Antibody Fv designs against an acyl carrier protein

The target is an acyl carrier protein from Lentisphaerota: MTREEIIAEINSIFVEQFELDPAELTAEKKIFDDLGLDSLDIVDLMIGLQRKFGIPLRQNEEIRKIVTLGDVYEFFVKLAKERPEFAANLKK

The starting Fv, with its heavy chain (HC) and light chain (LC) each numbered sequentially, is: VH: DVQLQESGPSLVKPSQTLSLTCSVTGDSISLRYWSWIRKFPGNRLEYMGFVILFFLRFYNPSLKSRISITRDTSKNQYYLDLNSVTTEDTATYYCANLRYGYWGQGTLVTVSA VL: DIVLTQSPATLSVTPGNSVSLSCRASQSINQKLHWYQQKSHESPRLLIKYASESISGIPSRFSGSGSGTDFTLSINSVETEDFGMYFCQQTRGFMFTFGGGTKLEIK

Modelled complex:
């Protein structure tokens, strides 16, 4: 998958799961301050993604550093490069 | 119905490790995140941390050097280890899922010589 | 950390009267504030989530309001089973915090 395809898939999940306006989904948006989500929402999203795609992930300190939507994009872009099967499962 | 039950020692000596187990029935621990909270004498509640499958554990920074939260999905249990305890760690310890408001009964742990 | 300050510390009320409990956050948490009840020898019970959202199985006399920094739990026509401790709790960040509690007691 290209970087743009991964971003589009992530955005569609945010729109569907949190009922967000697609126009509000830009890389600089802060997950909590700008998108109005809380830590429970982020954890639920991450659990749901792992269950949906079934890819075992190593514990990653980079998740603690996520502040913006762009940080989410870069996390999954990196994951897709390291685990190509994840990118294929994401489209499903 | 989901039920949580804490188990472990009720008395721990200073400098030892406090170890507790949370047994979960009615749901798989791999499907959710699970927390430990404690209530001190005087009714102050303190969030200790959580664990999730595949992701990082979060620990209260005030406890980060002493706390470990782990899980065993085959037993449907998760665990608290708190190292180097003092009398200030005397509290009622709860396991919980804060998304849905599920709490265990709580277990009083006294730290005393 | 986000500090939650509950007031009053103790509230005495005659059953049948209505009361309001206050929770104030040290910074805006939007509506990410939840209310718990804890009676003696029981675990906490979730009453209200996200400031005002009702919970299945909780009596309708419990309601919540507020956003930003100021939040209120209202109990319309207090019943004898309502006496106990009430805590607010926030989920804005990963470091969850609780208020110091309000004790609701019979007048």
């Amino acid at each position: 998958m290209t970087r743009e395809e991964i971003i589009a898939e992530i955005n569609s999940i945010f729109v569907e799961q949190f009922e967000l306006d697609p126009a509000e989904l830009t890389a600089e948006k802060k997950i909590f301050d700008d998108l109005g989500l809380d830590s429970l929402d982020i954890v639920d999203l991450m659990i749901g993604l792992q269950r949906k795609f079934g890819i075992p992930l190593r514990q990653n300190e980079e998740i603690r550093k996520i502040v913006t939507l762009g940080d989410v994009y870069e996390f999954f872009v990196k994951l897709a490069k390291e685990r190509p099967e994840f990118a294929a499962n994401l489209k499903k | 119905d989901v039920q949580l039950q804490e188990s472990g020692p009720s008395l721990v000596k200073p400098s030892q490790t406090l170890s507790l187990t949370c047994s979960v029935t009615g749901d798989s621990i791999s499907l959710r995140y699970w927390s430990w909270i404690r209530k001190f004498p005087g009714n102050r509640l303190e969030y200790m941390g959580f664990v999730i499958l595949f992701f990082l554990r979060f620990y209260n920074p005030s406890l980060k050097s002493r706390i470990s939260i782990t899980r065993d999905t085959s037993k449907n249990q998760y665990y608290l280890d708190l190292n180097s305890v003092t009398t200030e760690d005397t509290a009622t310890y709860y396991c919980a899922n804060l998304r849905y408001g599920y709490w265990g009964q709580g277990t009083l742990v006294t730290v005393s010589a | 950390d986000i500090v939650l300050t509950q007031s009053p510390a103790t509230l005495s009320v005659t059953p049948g009267n209505s009361v309001s409990l206050s929770c104030r956050a040290s910074q805006s948490i939007n509506q990410k504030l939840h209310w718990y009840q804890q009676k003696s020898h029981e675990s906490p019970r979730l009453l209200i989530k996200y400031a005002s959202e009702s919970i299945s199985g909780i009596p309708s006399r419990f309601s919540g309001s507020g956003s930003g920094t100021d939040f209120t739990l209202s109990i319309n026509s207090v019943e004898t089973e309502d006496f106990g401790m009430y805590f607010c709790q926030q989920t804005r960040g990963f470091m969850f915090t609780f208020g110091g509690g309000t004790k609701l007691e019979i007048k």

All structures and binding outcomes here are computed predictions, and none comes from an experiment.

The first design, HC Y33Q/LC N30Y, is predicted to weaken binding. In the start, HC Y33 packs against target L40 and V43, while LC N30 only grazes target F32. Polar glutamine may suit that hydrophobic patch poorly, but the variant has no reliable pose and either replacement could be responsible. The start remains the incumbent.

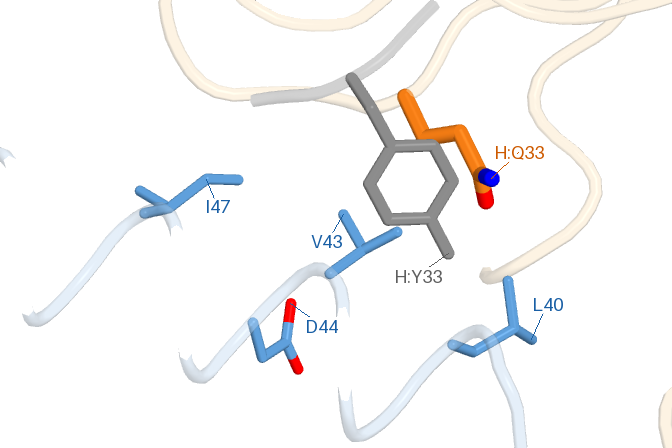
HC Y33Q beside target L40, V43, D44 and I47, with the old side chain gray, the new one orange and target residues blue. Only one of the repeated predictions is pictured each time, with dashes for its possible hydrogen bonds; some don't hold up in repeat predictions, and the text doesn't count them.

HC R32Y, in CDR-H1, is computed to be unfavorable and is dropped. The arginine only brushes target I47, and the tyrosine variant cannot be placed with confidence, so the contacts leave this loss unexplained.

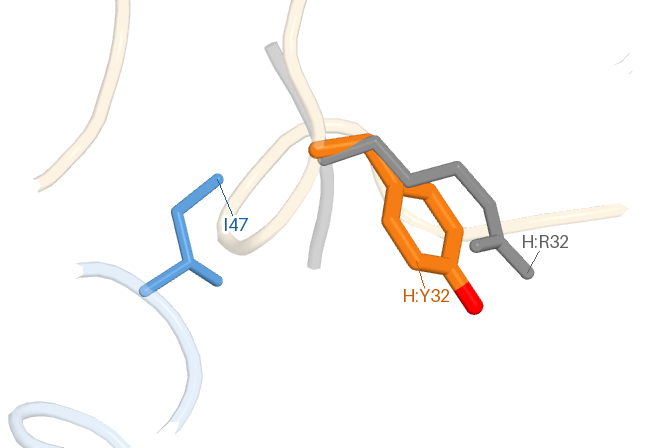
HC R32Y near target I47, with the variant laid onto the incumbent's pose.

Combining HC Y33R/F54L with LC Y50F/F96W is predicted to weaken binding. In the incumbent, HC Y33 covers target L40 and V43, HC F54 meets target Q50 and P56, LC Y50 hydrogen-bonds to target D38, and LC F96 rests on target S39 and L40. A charge beside hydrophobic residues or the missing tyrosine hydroxyl could each hurt. With four replacements and no dependable pose, the cause stays open.

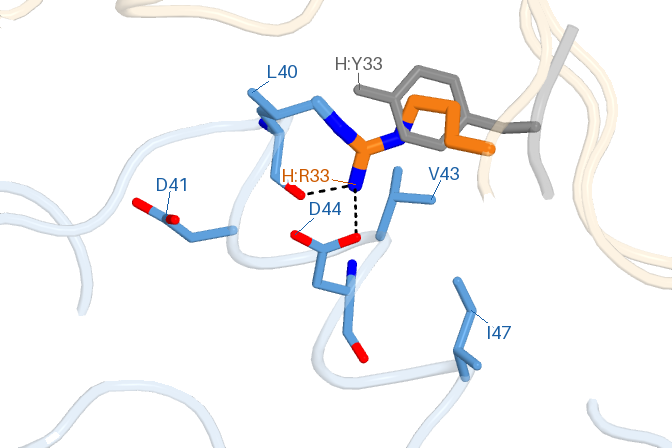
HC Y33R with target L40, D41, V43, D44 and I47.

HC L31V leaves predicted binding about the same. Valine packs against target R51 as leucine does, and elsewhere LC F94 picks up target R64. Trading one aliphatic side chain for another offers the arginine's charge nothing new, which may be why it matters so little. The incumbent stays.

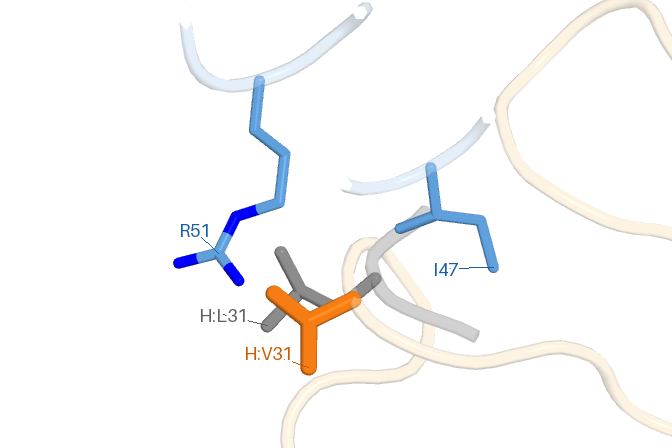
HC L31V with target I47 and R51.

HC F54V is likewise computed to be neutral and is not kept. The CDR-H2 phenylalanine lies against target Q50 and P56, whereas valine has no consistent contact, and HC L56 now reaches target M46. Either the ring contributes little or the new packing makes up for it.

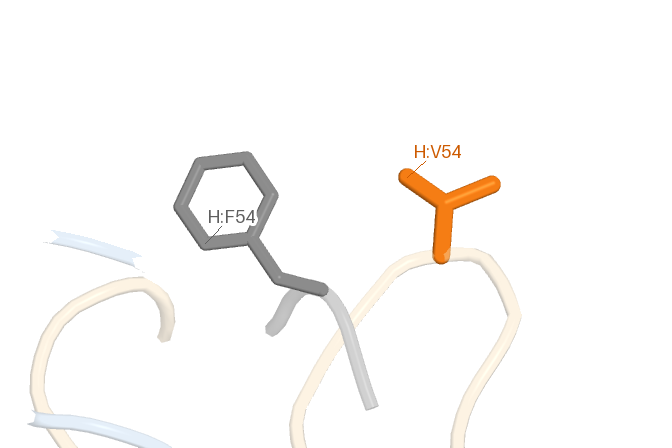
HC F54V, with the old binder laid onto the new pose and no target residue close enough to draw.

HC L31D/F54D is predicted to strengthen binding and becomes the incumbent. HC D31 keeps the packing on target R51 and adds a salt bridge to it. HC D54 finds no lasting partner, and LC F94 loses its contact with target V43. The charge pair is a plausible source of the gain, since valine at 31 makes no difference, but neither aspartate is tried alone.

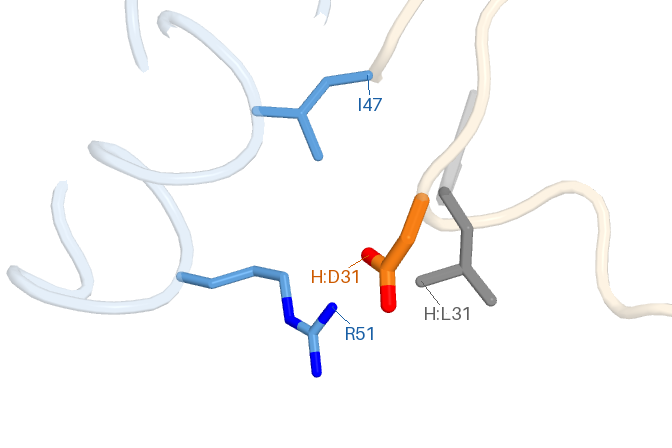
HC L31D with target I47 and R51.

For LC T91V, in CDR-L3, the computed effect is unfavorable. Threonine hydrogen-bonds to target D38, pairs backbone to backbone with target S39 and packs on target L40. Valine is nearly the same shape with a methyl in place of the hydroxyl, and it yields no trustworthy pose. That suggests the bond to D38 matters, and threonine stays.

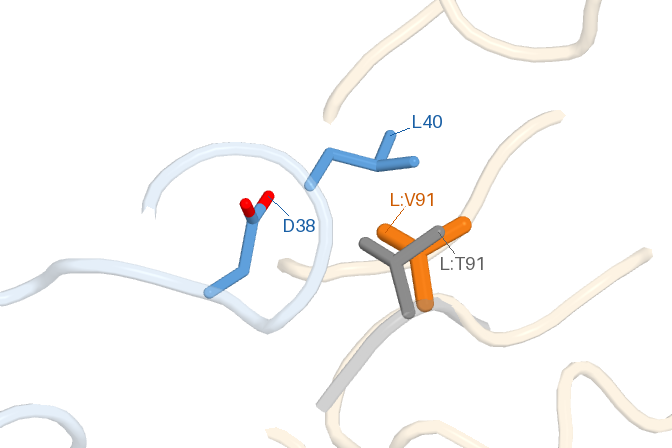
LC T91V with target D38 and L40.

HC Y33I, in CDR-H1, is predicted to strengthen binding and is carried forward. Isoleucine packs on the same target L40 and V43 as tyrosine. HC D31 gains contact with target I47, while the LC G93 backbone loses a hydrogen bond to target S39. A compact aliphatic side chain may fit this patch better and let the loop settle closer.

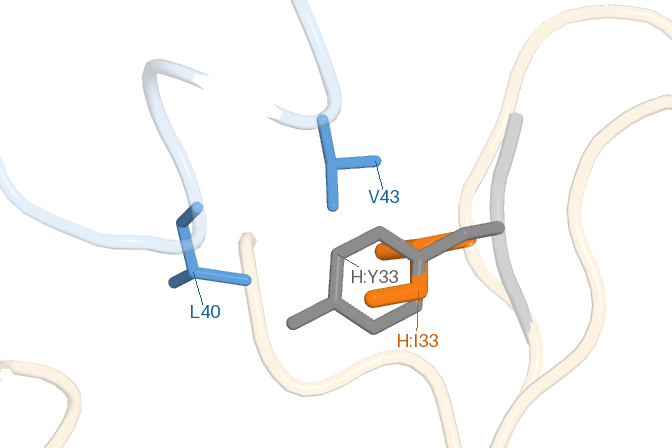
HC Y33I with target L40 and V43.

LC T91N/F94V is computed to be strongly unfavorable, so the incumbent stands. Before the change, LC T91 engages target D38, S39 and L40, while LC F94 packs on target S39 and I42 and bonds to S39 through its backbone. Afterward the pose is too uncertain to read. Asparagine can donate a hydrogen bond, but perhaps not with threonine's geometry, and valine offers less surface than phenylalanine. Their shares cannot be separated.

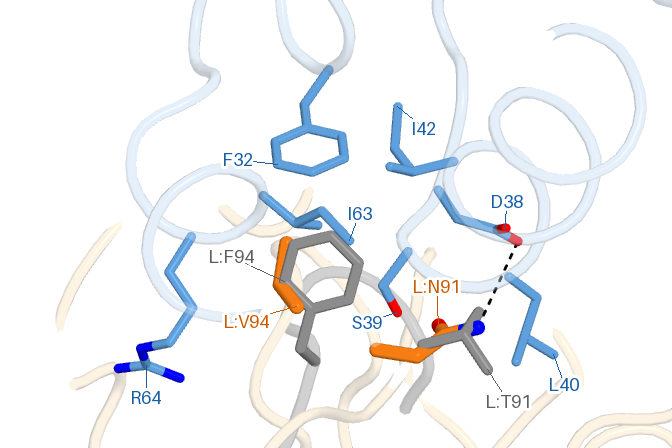
LC T91N/F94V with target F32, D38, S39, L40, I42, I63 and R64.

Together, HC I52V/F55W and LC K32A/G93D are predicted to strengthen binding, giving a new incumbent. In CDR-H2, HC F55 touches target P56, L57 and R58. Tryptophan leaves P56 but spreads across M46, L57, R58, Q59, N60 and I63, and hydrogen-bonds to Q50, as a large ring with an NH donor can. HC V52 keeps isoleucine's packing on target V43 and I47.

LC A32 gives up lysine's hydrogen bond to the target G36 backbone but still touches D38, and LC D93, like glycine, only skims target S39. LC N30 gains hydrogen bonds to target D33 and the F32 backbone, and LC R92 gains a backbone bond to S39 as LC F94 loses one. The tryptophan is the most conspicuous change, but no design isolates it.

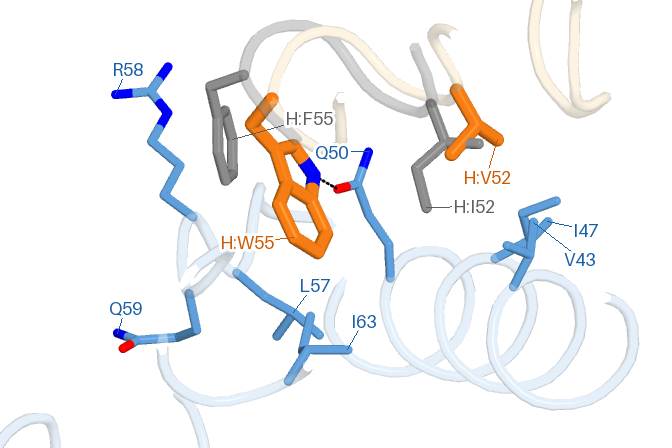
HC F55W/I52V with target V43, I47, Q50, L57, R58, Q59 and I63.

With LC T91W, binding is predicted to weaken sharply, and the replacement is discarded. Tryptophan keeps the backbone pairing with target S39 and the packing on L40 but loses the hydrogen bond to D38. LC N30 also lets go of target D33, and LC A32 of D38. A new backbone bond from LC D93 to S39 does not compensate. As with valine, the missing hydroxyl is a likely cause, perhaps compounded by bulk.

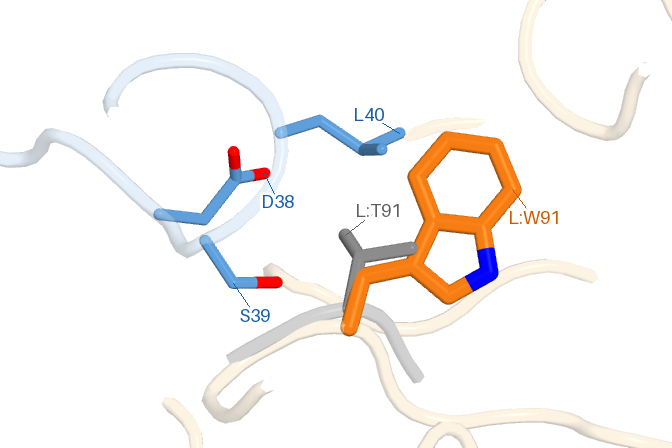
LC T91W with target D38, S39 and L40.

HC R99L, in CDR-H3, is computed to be unfavorable. Arginine forms salt bridges with target D41 and D44, packs on L40 and hydrogen-bonds to its backbone. Leucine retains only a faint touch on L40, and LC N30 loses its bond to target D33. This acidic spot appears to need a long, positive side chain, so arginine remains.

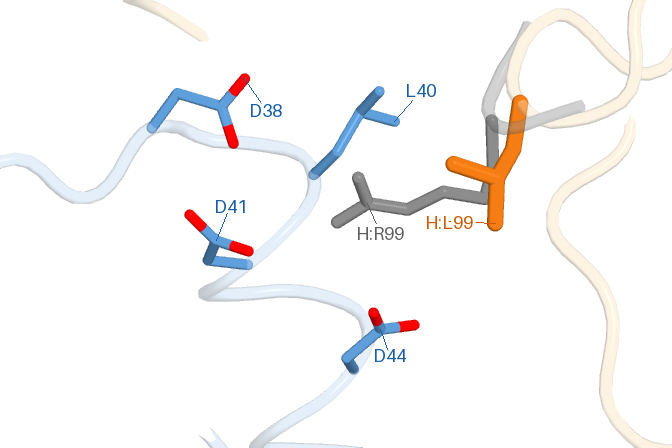
HC R99L with target D38, L40, D41 and D44.

A large weakening of binding is predicted for LC Y50F/T91I, which is also dropped. The replacements remove two hydroxyls that hydrogen-bond to target D38. Both new side chains still pack against D38, probably leaving its carboxylate covered but short of polar partners. LC R92 loses its backbone pairing with target S39 too. The result fits the other losses at 91, though Y50F's own share is unknown.

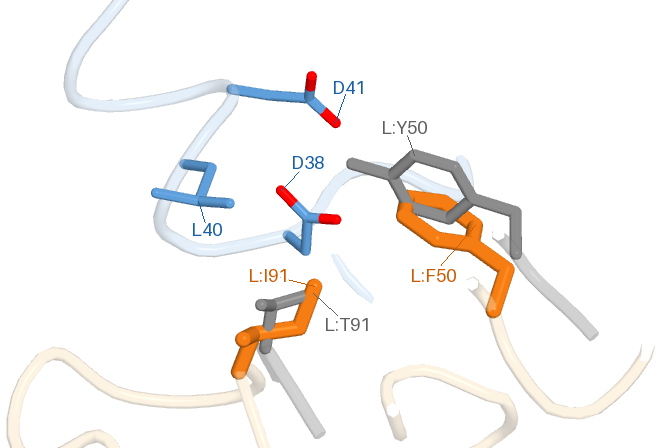
LC T91I/Y50F with target D38, L40 and D41.

LC Y50M/D93E is computed to be unfavorable and leaves the incumbent in place. At 50, in CDR-L2, methionine hardly reaches target G36 and D38, giving up tyrosine's hydrogen bond and packing. Glutamate at 93 stays as marginal to target S39 as aspartate. The contacts point toward position 50, although the heavy chain also loses packing on target M46 and I63.

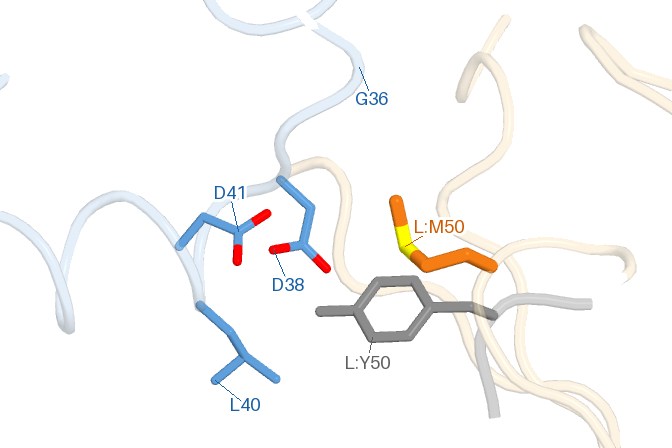
LC Y50M with target G36, D38, L40 and D41.

HC I33M/L53R with LC Y50E/F94I is predicted to weaken binding and is not adopted. HC M33 still covers target L40 and V43, but HC R53 trades leucine's packing on target I47 and Q50 for a position near the positive R51. LC E50 similarly puts a negative charge beside target D38. LC I94 keeps target S39 and R64 but loses I42, and HC W55 slips off target M46 and I63. The two like-charge pairings are reasonable suspects, though neither is isolated.

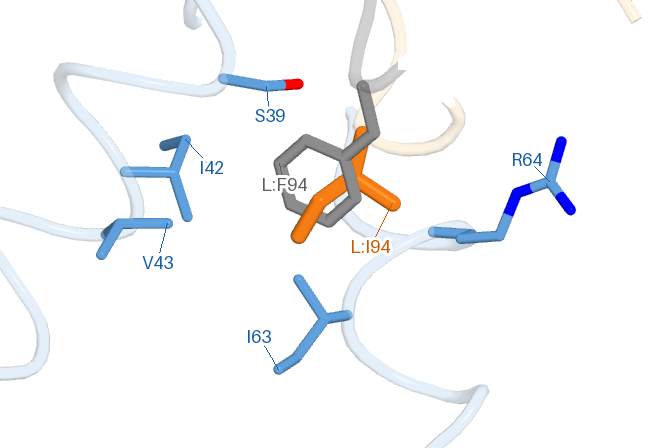
LC F94I with target S39, I42, V43, I63 and R64.

The best design overall carries HC L31D/Y33I/I52V/F54D/F55W and LC K32A/G93D. It is predicted to bind far more strongly than the start, with moderate confidence in the modelled interface.

Its sequences are: VH: DVQLQESGPSLVKPSQTLSLTCSVTGDSISDRIWSWIRKFPGNRLEYMGFVVLDWLRFYNPSLKSRISITRDTSKNQYYLDLNSVTTEDTATYYCANLRYGYWGQGTLVTVSA VL: DIVLTQSPATLSVTPGNSVSLSCRASQSINQALHWYQQKSHESPRLLIKYASESISGIPSRFSGSGSGTDFTLSINSVETEDFGMYFCQQTRDFMFTFGGGTKLEIK

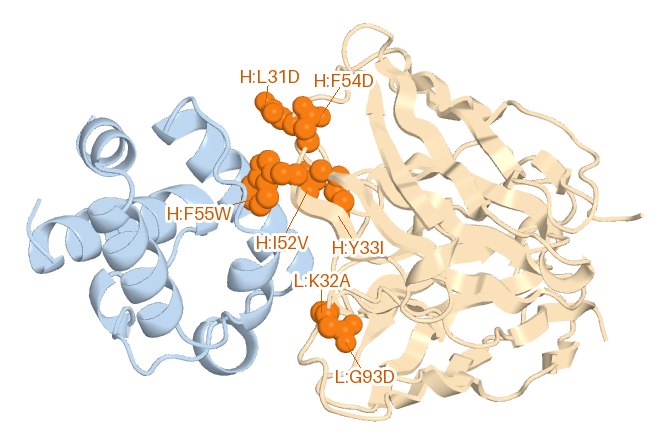
The final complex, with the target pale blue, the binder pale orange and side chains that differ from the start as orange spheres.

For this target, the predictions favor polar partners for the acidic residues and hydrophobic packing beside them. Target D38 wants hydroxyl donors, supplied by threonine at LC 91 and tyrosine at LC 50, and target D41 and D44 want arginine at HC 99. LC N30 and R92 engage target D33, while the CDR-L3 backbone pairs with S39 and LC F94 and F96 pack around it.

Along target L40, V43 and I47, the favored design uses isoleucine at HC 33, with HC F50, V52 and L53 alongside. Tryptophan at HC 55 near target M46 and I63, and aspartate at HC 31 facing target R51, both look suitable, though each arrives with other replacements. HC 54 appears not to need a ring. The predictions argue against removing the hydroxyls around D38, adding bulk at LC 91, losing the charge at HC 99 and, more tentatively, placing like charges beside D38 or R51.